The target is a STAS/SEC14 domain-containing protein.

Target sequence: MNTIKIKVSPLDLLQAIQQLSQPELDQFIETFLQFKAQKIAPNLSKQESELLLKINQDLPLELQHQYQILIEKRHQETLTESEYEQLLELTEQVEKYQAQRMEYLTQLAQIRQVSLTTLITQMGVKSINND

Starting nanobody, numbered sequentially along its chain: QVQLVESGGGLVQPRGSLRLSCAASGFTFSSYGMSWYRQAPGKEREMVSTIGSRRGGTNYSDSVKGRFTISRDNAKNTVYLHMNSLKPEDTAVYYCNALNYSDSPWGQGTQVTVSS

All structures here are computer models, and every effect on binding is predicted from them rather than measured.

What happens when the binder's CDR3 loop takes the replacement L99F? Predicted binding is weaker, so the starting sequence remains the working design. Leucine lies against target residues E95, Q98 and A99, while phenylalanine loses Q98 and the binder shifts. New contacts form elsewhere, but the binder's S31 and Y32 give up some with the target's tail, N130 and D131. The ring may be an awkward shape for this helical surface.

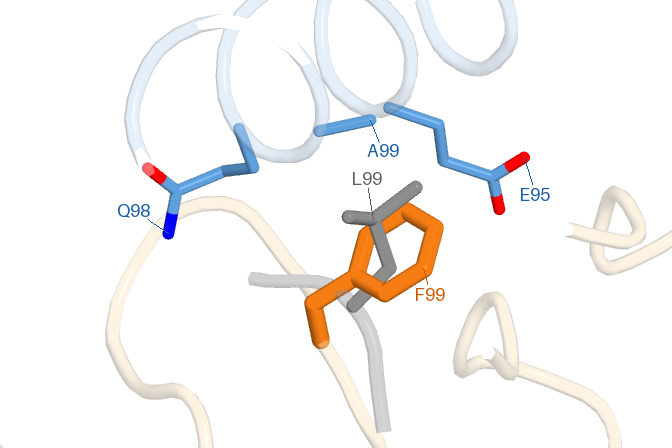
L99F beside target E95, Q98 and A99, with the old side chain gray, the new one orange and target residues blue. The close-ups each come from a single predicted structure, whose polar contacts are dashed; only those that persist from model to model count as bonds in the text.

How does N100W fare, one position along? The modelled interaction gets much weaker. Asparagine rests on target Q98 and hydrogen bonds with target S127 and N130, whereas the tryptophan design has no reliable placement. A large ring probably cannot reproduce that compact polar arrangement.

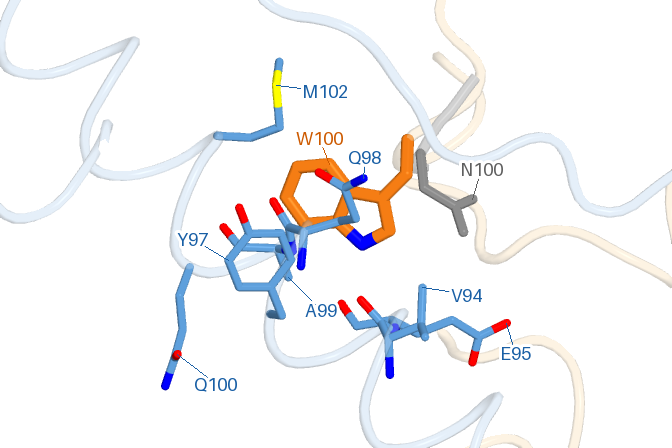
N100W overlaid on the earlier pose, near target E95, Q98 and M102.

What about two replacements in CDR1, S31D and G33I? Together they make predicted binding far weaker. The original residues use their backbones to hydrogen bond with target N130 and E95, respectively. The new design yields no dependable complex, and the effects of the added charge and the added bulk cannot be separated.

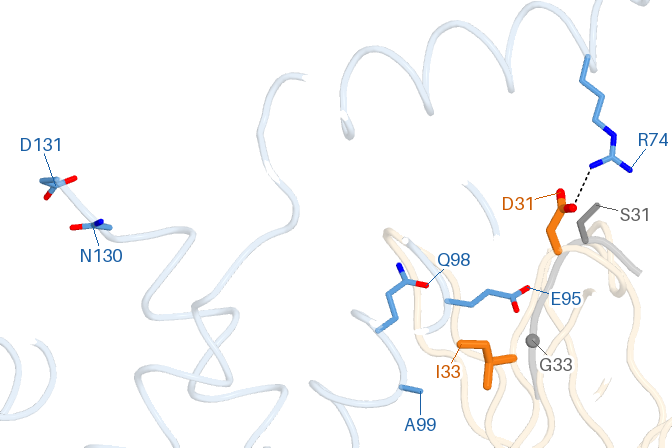
S31D and G33I with target residues including R74, E95 and N130.

In CDR2, what does S53N do by swapping one polar side chain for another? It sharply weakens the modelled interaction. Serine hydrogen bonds to target E95 through both backbone and hydroxyl; with asparagine, the binder's position is uncertain. The longer amide can also donate hydrogen bonds, but perhaps not with the geometry this glutamate requires.

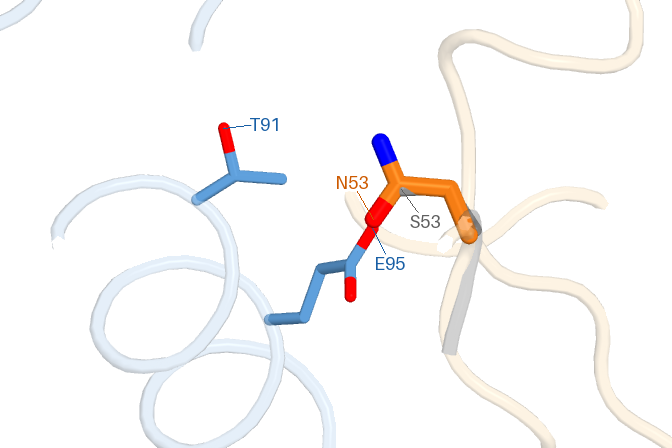
S53N superimposed on the earlier pose, beside target T91 and E95.

What follows from removing a hydroxyl in CDR1 with Y32F? Predicted binding is stronger, and this becomes the working design. The ring still lies against target N130 and D131, although tyrosine's hydrogen bonds to them disappear, as does one from binder W106 to target T117. Meanwhile, binder N100 gains a backbone-to-backbone hydrogen bond with target N130, binder Y101 meets target D131, and binder S102 bonds to target N129. The benefit may come from the tail settling against CDR3.

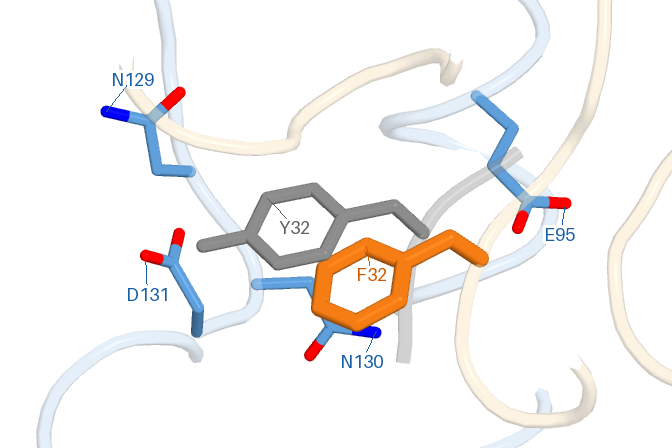
Y32F with target E95, N129, N130 and D131.

Where does the pair G33P and L99I take this design? To a much weaker modelled interaction. Proline touches target E95 but lacks the backbone NH with which glycine can donate a hydrogen bond. Isoleucine keeps target Q98 and A99 but loses E95. The binder shifts, and its framework residues Y37 and E44 lose contacts with target T106, A109 and Q110. Either replacement could be responsible.

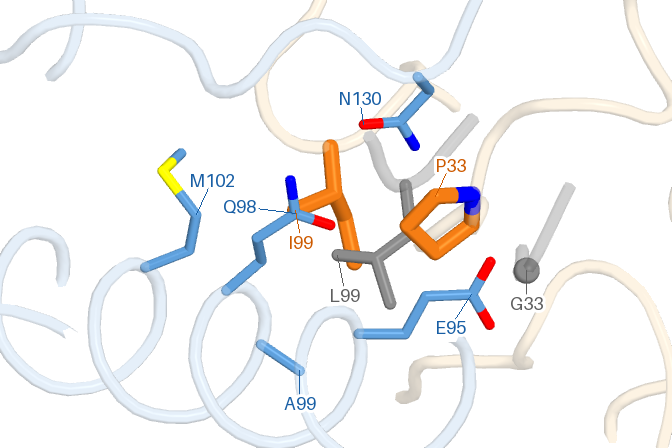
G33P and L99I near target E95, Q98 and A99.

And if that glycine alone changes, as G33M? Predicted binding is far weaker. Glycine's backbone bonds to target E95, while the methionine design cannot be placed with confidence. With the backbone so near the target helix, there may be too little room for a long side chain.

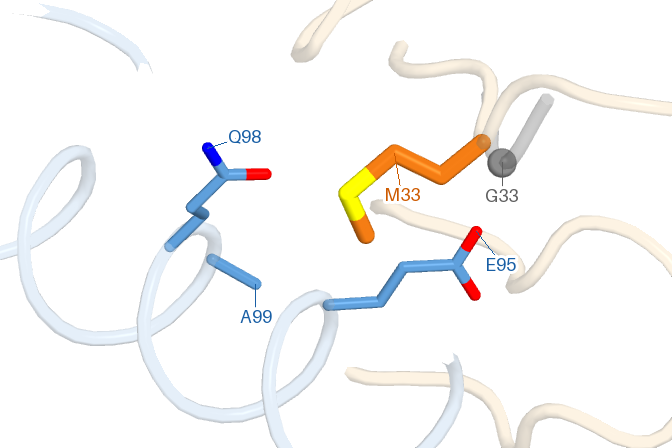
G33M beside target E95, Q98 and A99.

What does a negative charge in CDR3, N100E, bring? The modelled interaction becomes much weaker. In the working design, asparagine touches target Q98 and hydrogen bonds to the backbone of target I128 and N130. Glutamate gives no trustworthy pose, plausibly because its longer side chain cannot donate a hydrogen bond as the amide does.

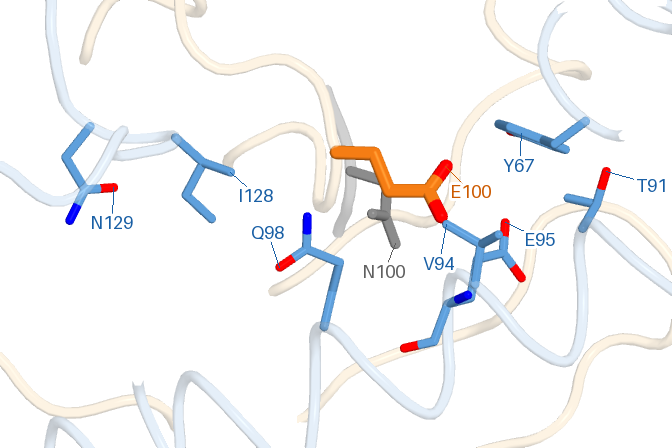
N100E among target residues including E95, Q98, I128 and N129.

How does the design respond when S53G removes a side chain? With far weaker predicted binding. Of serine's two hydrogen bonds to target E95, glycine could keep only the backbone one, and no settled complex emerges. Since asparagine also fares badly, a precisely placed hydroxyl seems to matter.

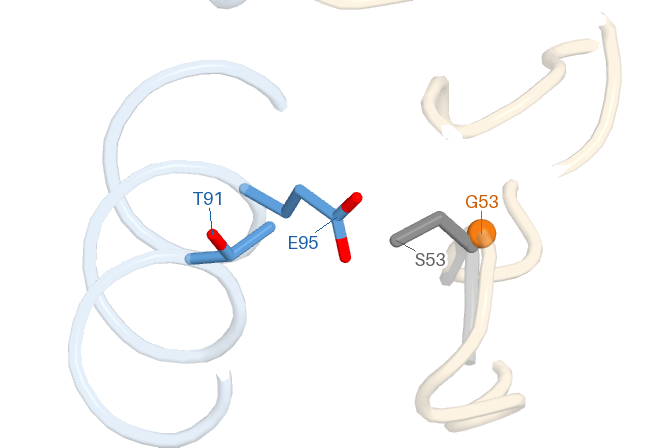
S53G laid over the earlier pose, with target T91 and E95.

Next door in CDR2, what comes of R54W? Here the modelled interaction weakens greatly. Arginine hydrogen bonds to target Y84 and leans on target L88; tryptophan leaves the binding arrangement unresolved. A flexible, positive side chain probably suits this acidic stretch of the target better than a rigid ring.

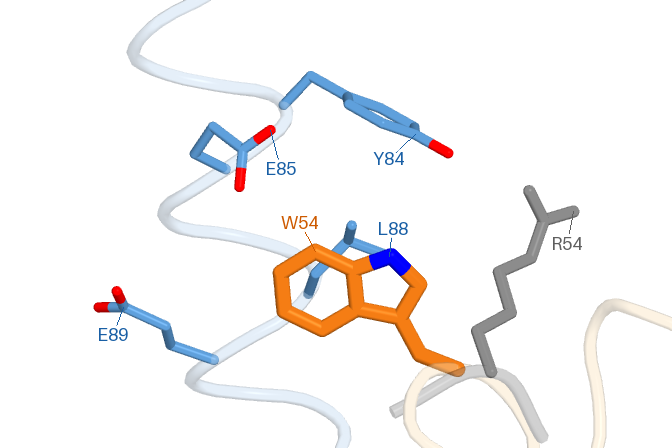
R54W overlaid on the earlier pose, beside target Y84, E85, L88 and E89.

What if CDR1 gains an arginine through S31R? The modelled interaction gets stronger, and R31 joins the working design. The backbone hydrogen bond to target N130 survives and the new side chain lies against target R74, while binder R55 loses its contact with target L88. Because the new contact also brings two positive charges together, the structure offers no clear explanation for the gain.

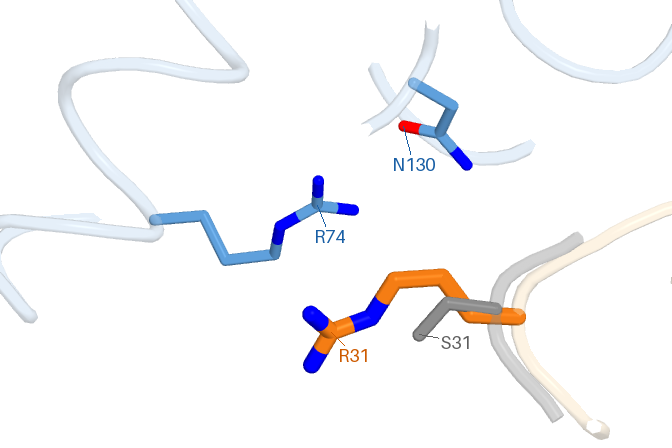
S31R with target R74 and N130.

What difference does a single methyl group make in G33A? Predicted binding is essentially unchanged, and the working design keeps glycine. Alanine preserves the backbone hydrogen bond to target E95 and also nestles against that residue. There appears to be room for a methyl, though no advantage in adding one.

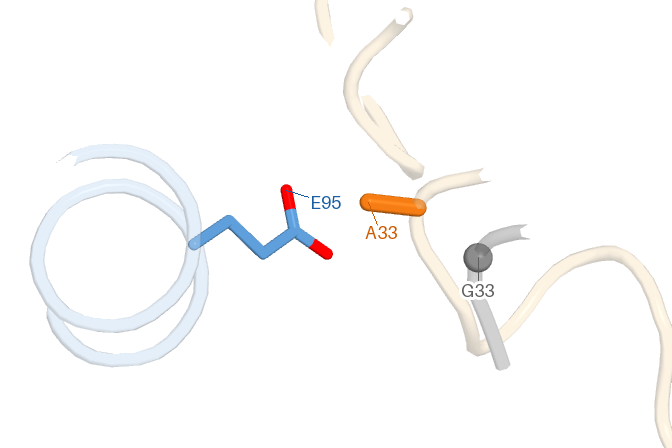
G33A next to target E95.

Back in CDR3, how does L99D turn out? It leaves predicted binding much weaker. Leucine now sits against target Q98 and A99, whereas the aspartate design finds no convincing position. Aspartate offers less nonpolar surface and would probably put a negative charge near target E95.

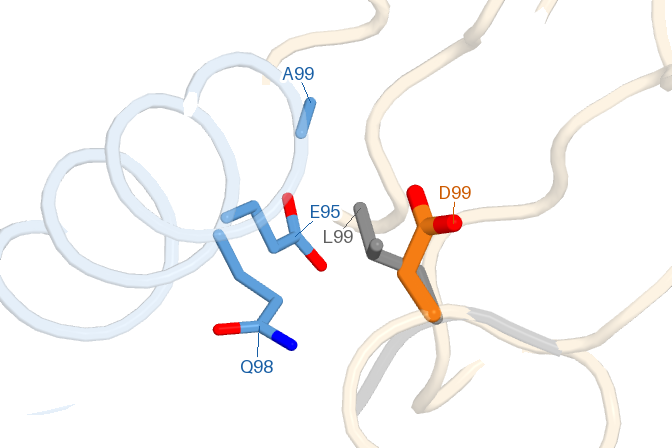
L99D superimposed on the earlier pose, with target E95, Q98 and A99.

And the opposite charge, L99K? The modelled interaction is again far weaker. No reliable complex shows what replaces leucine's contacts with target Q98 and A99. Together with the aspartate and phenylalanine results, this suggests a preference for a nonpolar side chain of leucine's size.

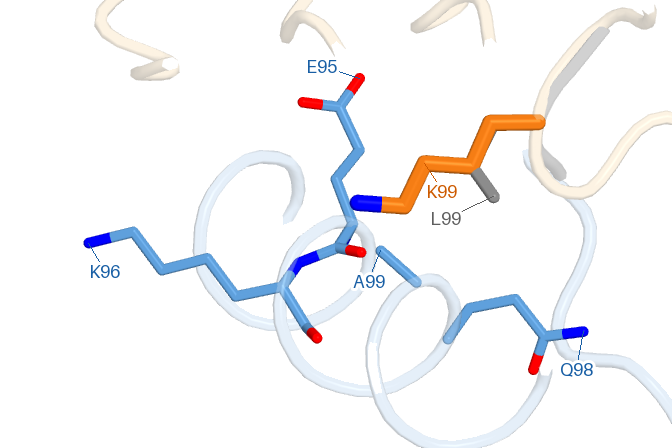
L99K laid over the earlier pose, near target E95, K96, Q98 and A99.

What do F32M and S53L do in combination? They make predicted binding much weaker. The design gives up both the ring against target N130 and D131 and the hydroxyl bonded to target E95, and its placement is uncertain. Earlier replacements of binder S53 make S53L a plausible cause, but methionine's own effect is unknown.

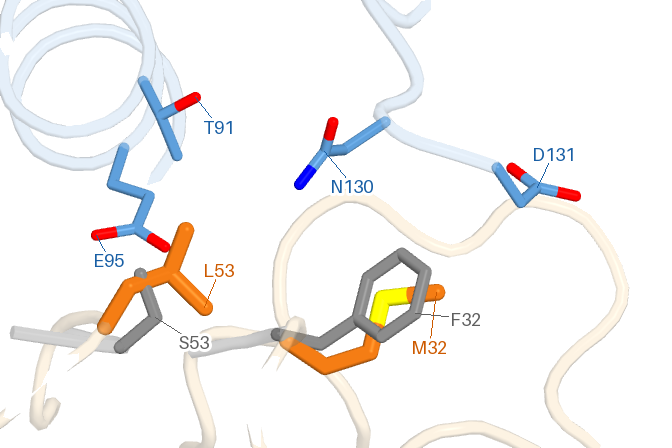
F32M and S53L overlaid on the earlier pose, with target T91, E95, N130 and D131.

How about G52Y in CDR2 with Y101K in CDR3? The modelled interaction gets much stronger, and both enter the working design. Where glycine only grazes target E95, tyrosine lies across E95 and K96. Lysine turns a ring contact with target D131 into a salt bridge. Elsewhere, binder M47 reaches target A99, and binder R55 gains salt bridges to target E89 and E92. Broader packing and complementary charges may both help, but neither replacement is tested alone.

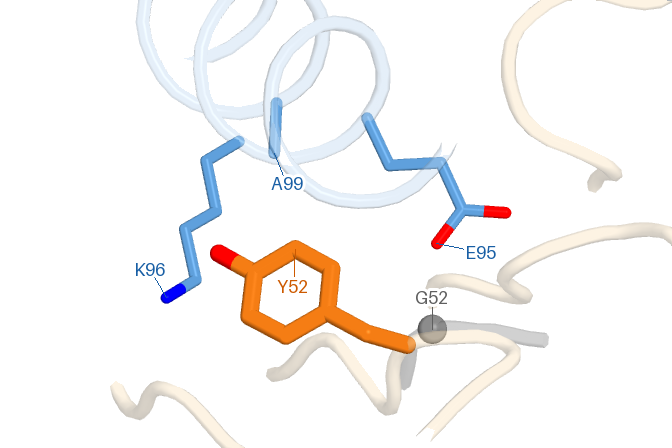
G52Y beside target E95, K96 and A99.

What happens when R31N puts a neutral amide in CDR1? Predicted binding holds about level, so the working design retains arginine. Asparagine keeps the backbone bond to target N130 but sheds both the contact with target R74 and the closeness of like charges. Binder S102 gains hydrogen bonds to target D131, while binder R54 loses a salt bridge to target E85. These changes may roughly cancel.

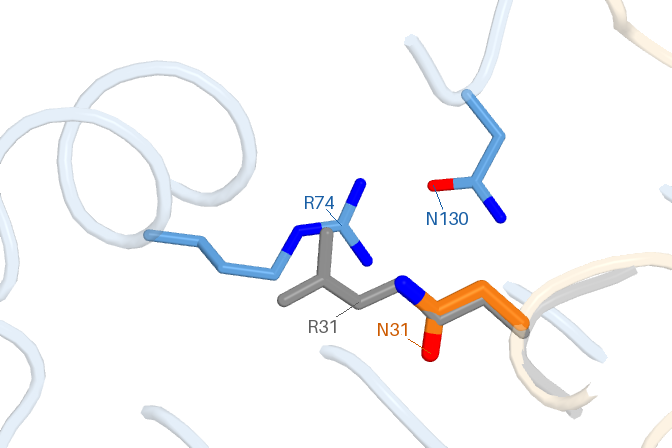
R31N with target R74 and N130.

The best design overall carries S31R, Y32F, G52Y and Y101K, and its predicted binding is far stronger than the starting nanobody's.

Final sequence: QVQLVESGGGLVQPRGSLRLSCAASGFTFSRFGMSWYRQAPGKEREMVSTIYSRRGGTNYSDSVKGRFTISRDNAKNTVYLHMNSLKPEDTAVYYCNALNKSDSPWGQGTQVTVSS

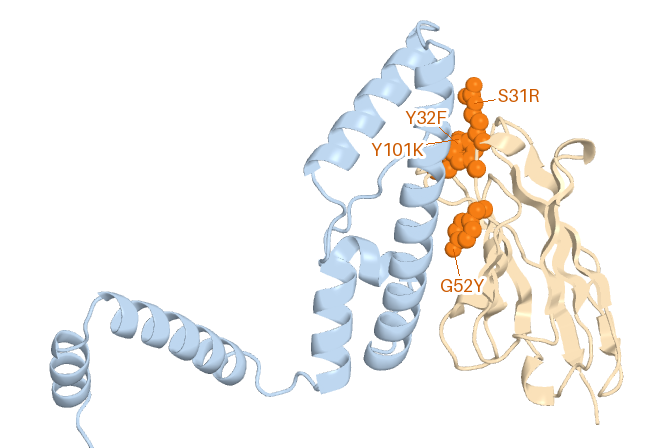
The whole final complex, with the target pale blue, the binder pale orange and side chains that differ from the start as orange spheres.

So what does this target want from a binder? Around target E95, Q98 and A99, the predictions favor glycine or alanine at binder position 33, serine at 53 and leucine at 99. Along the target's tail, they favor phenylalanine over tyrosine at binder position 32, asparagine at 100, and arginine or asparagine at 31. They also favor binder Y52 and K101 as a pair, one covering the helix and the other meeting the tail's negative charge. Binder R54 and R55 complement the target's acidic E85, E89 and E92, while the binder's framework residues Y37, E44, M47 and W106 add contacts whose importance is untested.

The predictions argue against a long side chain at binder position 33, losing the serine at 53, a charge or an aromatic ring at 99, tryptophan at 54 or 100, and glutamate at 100.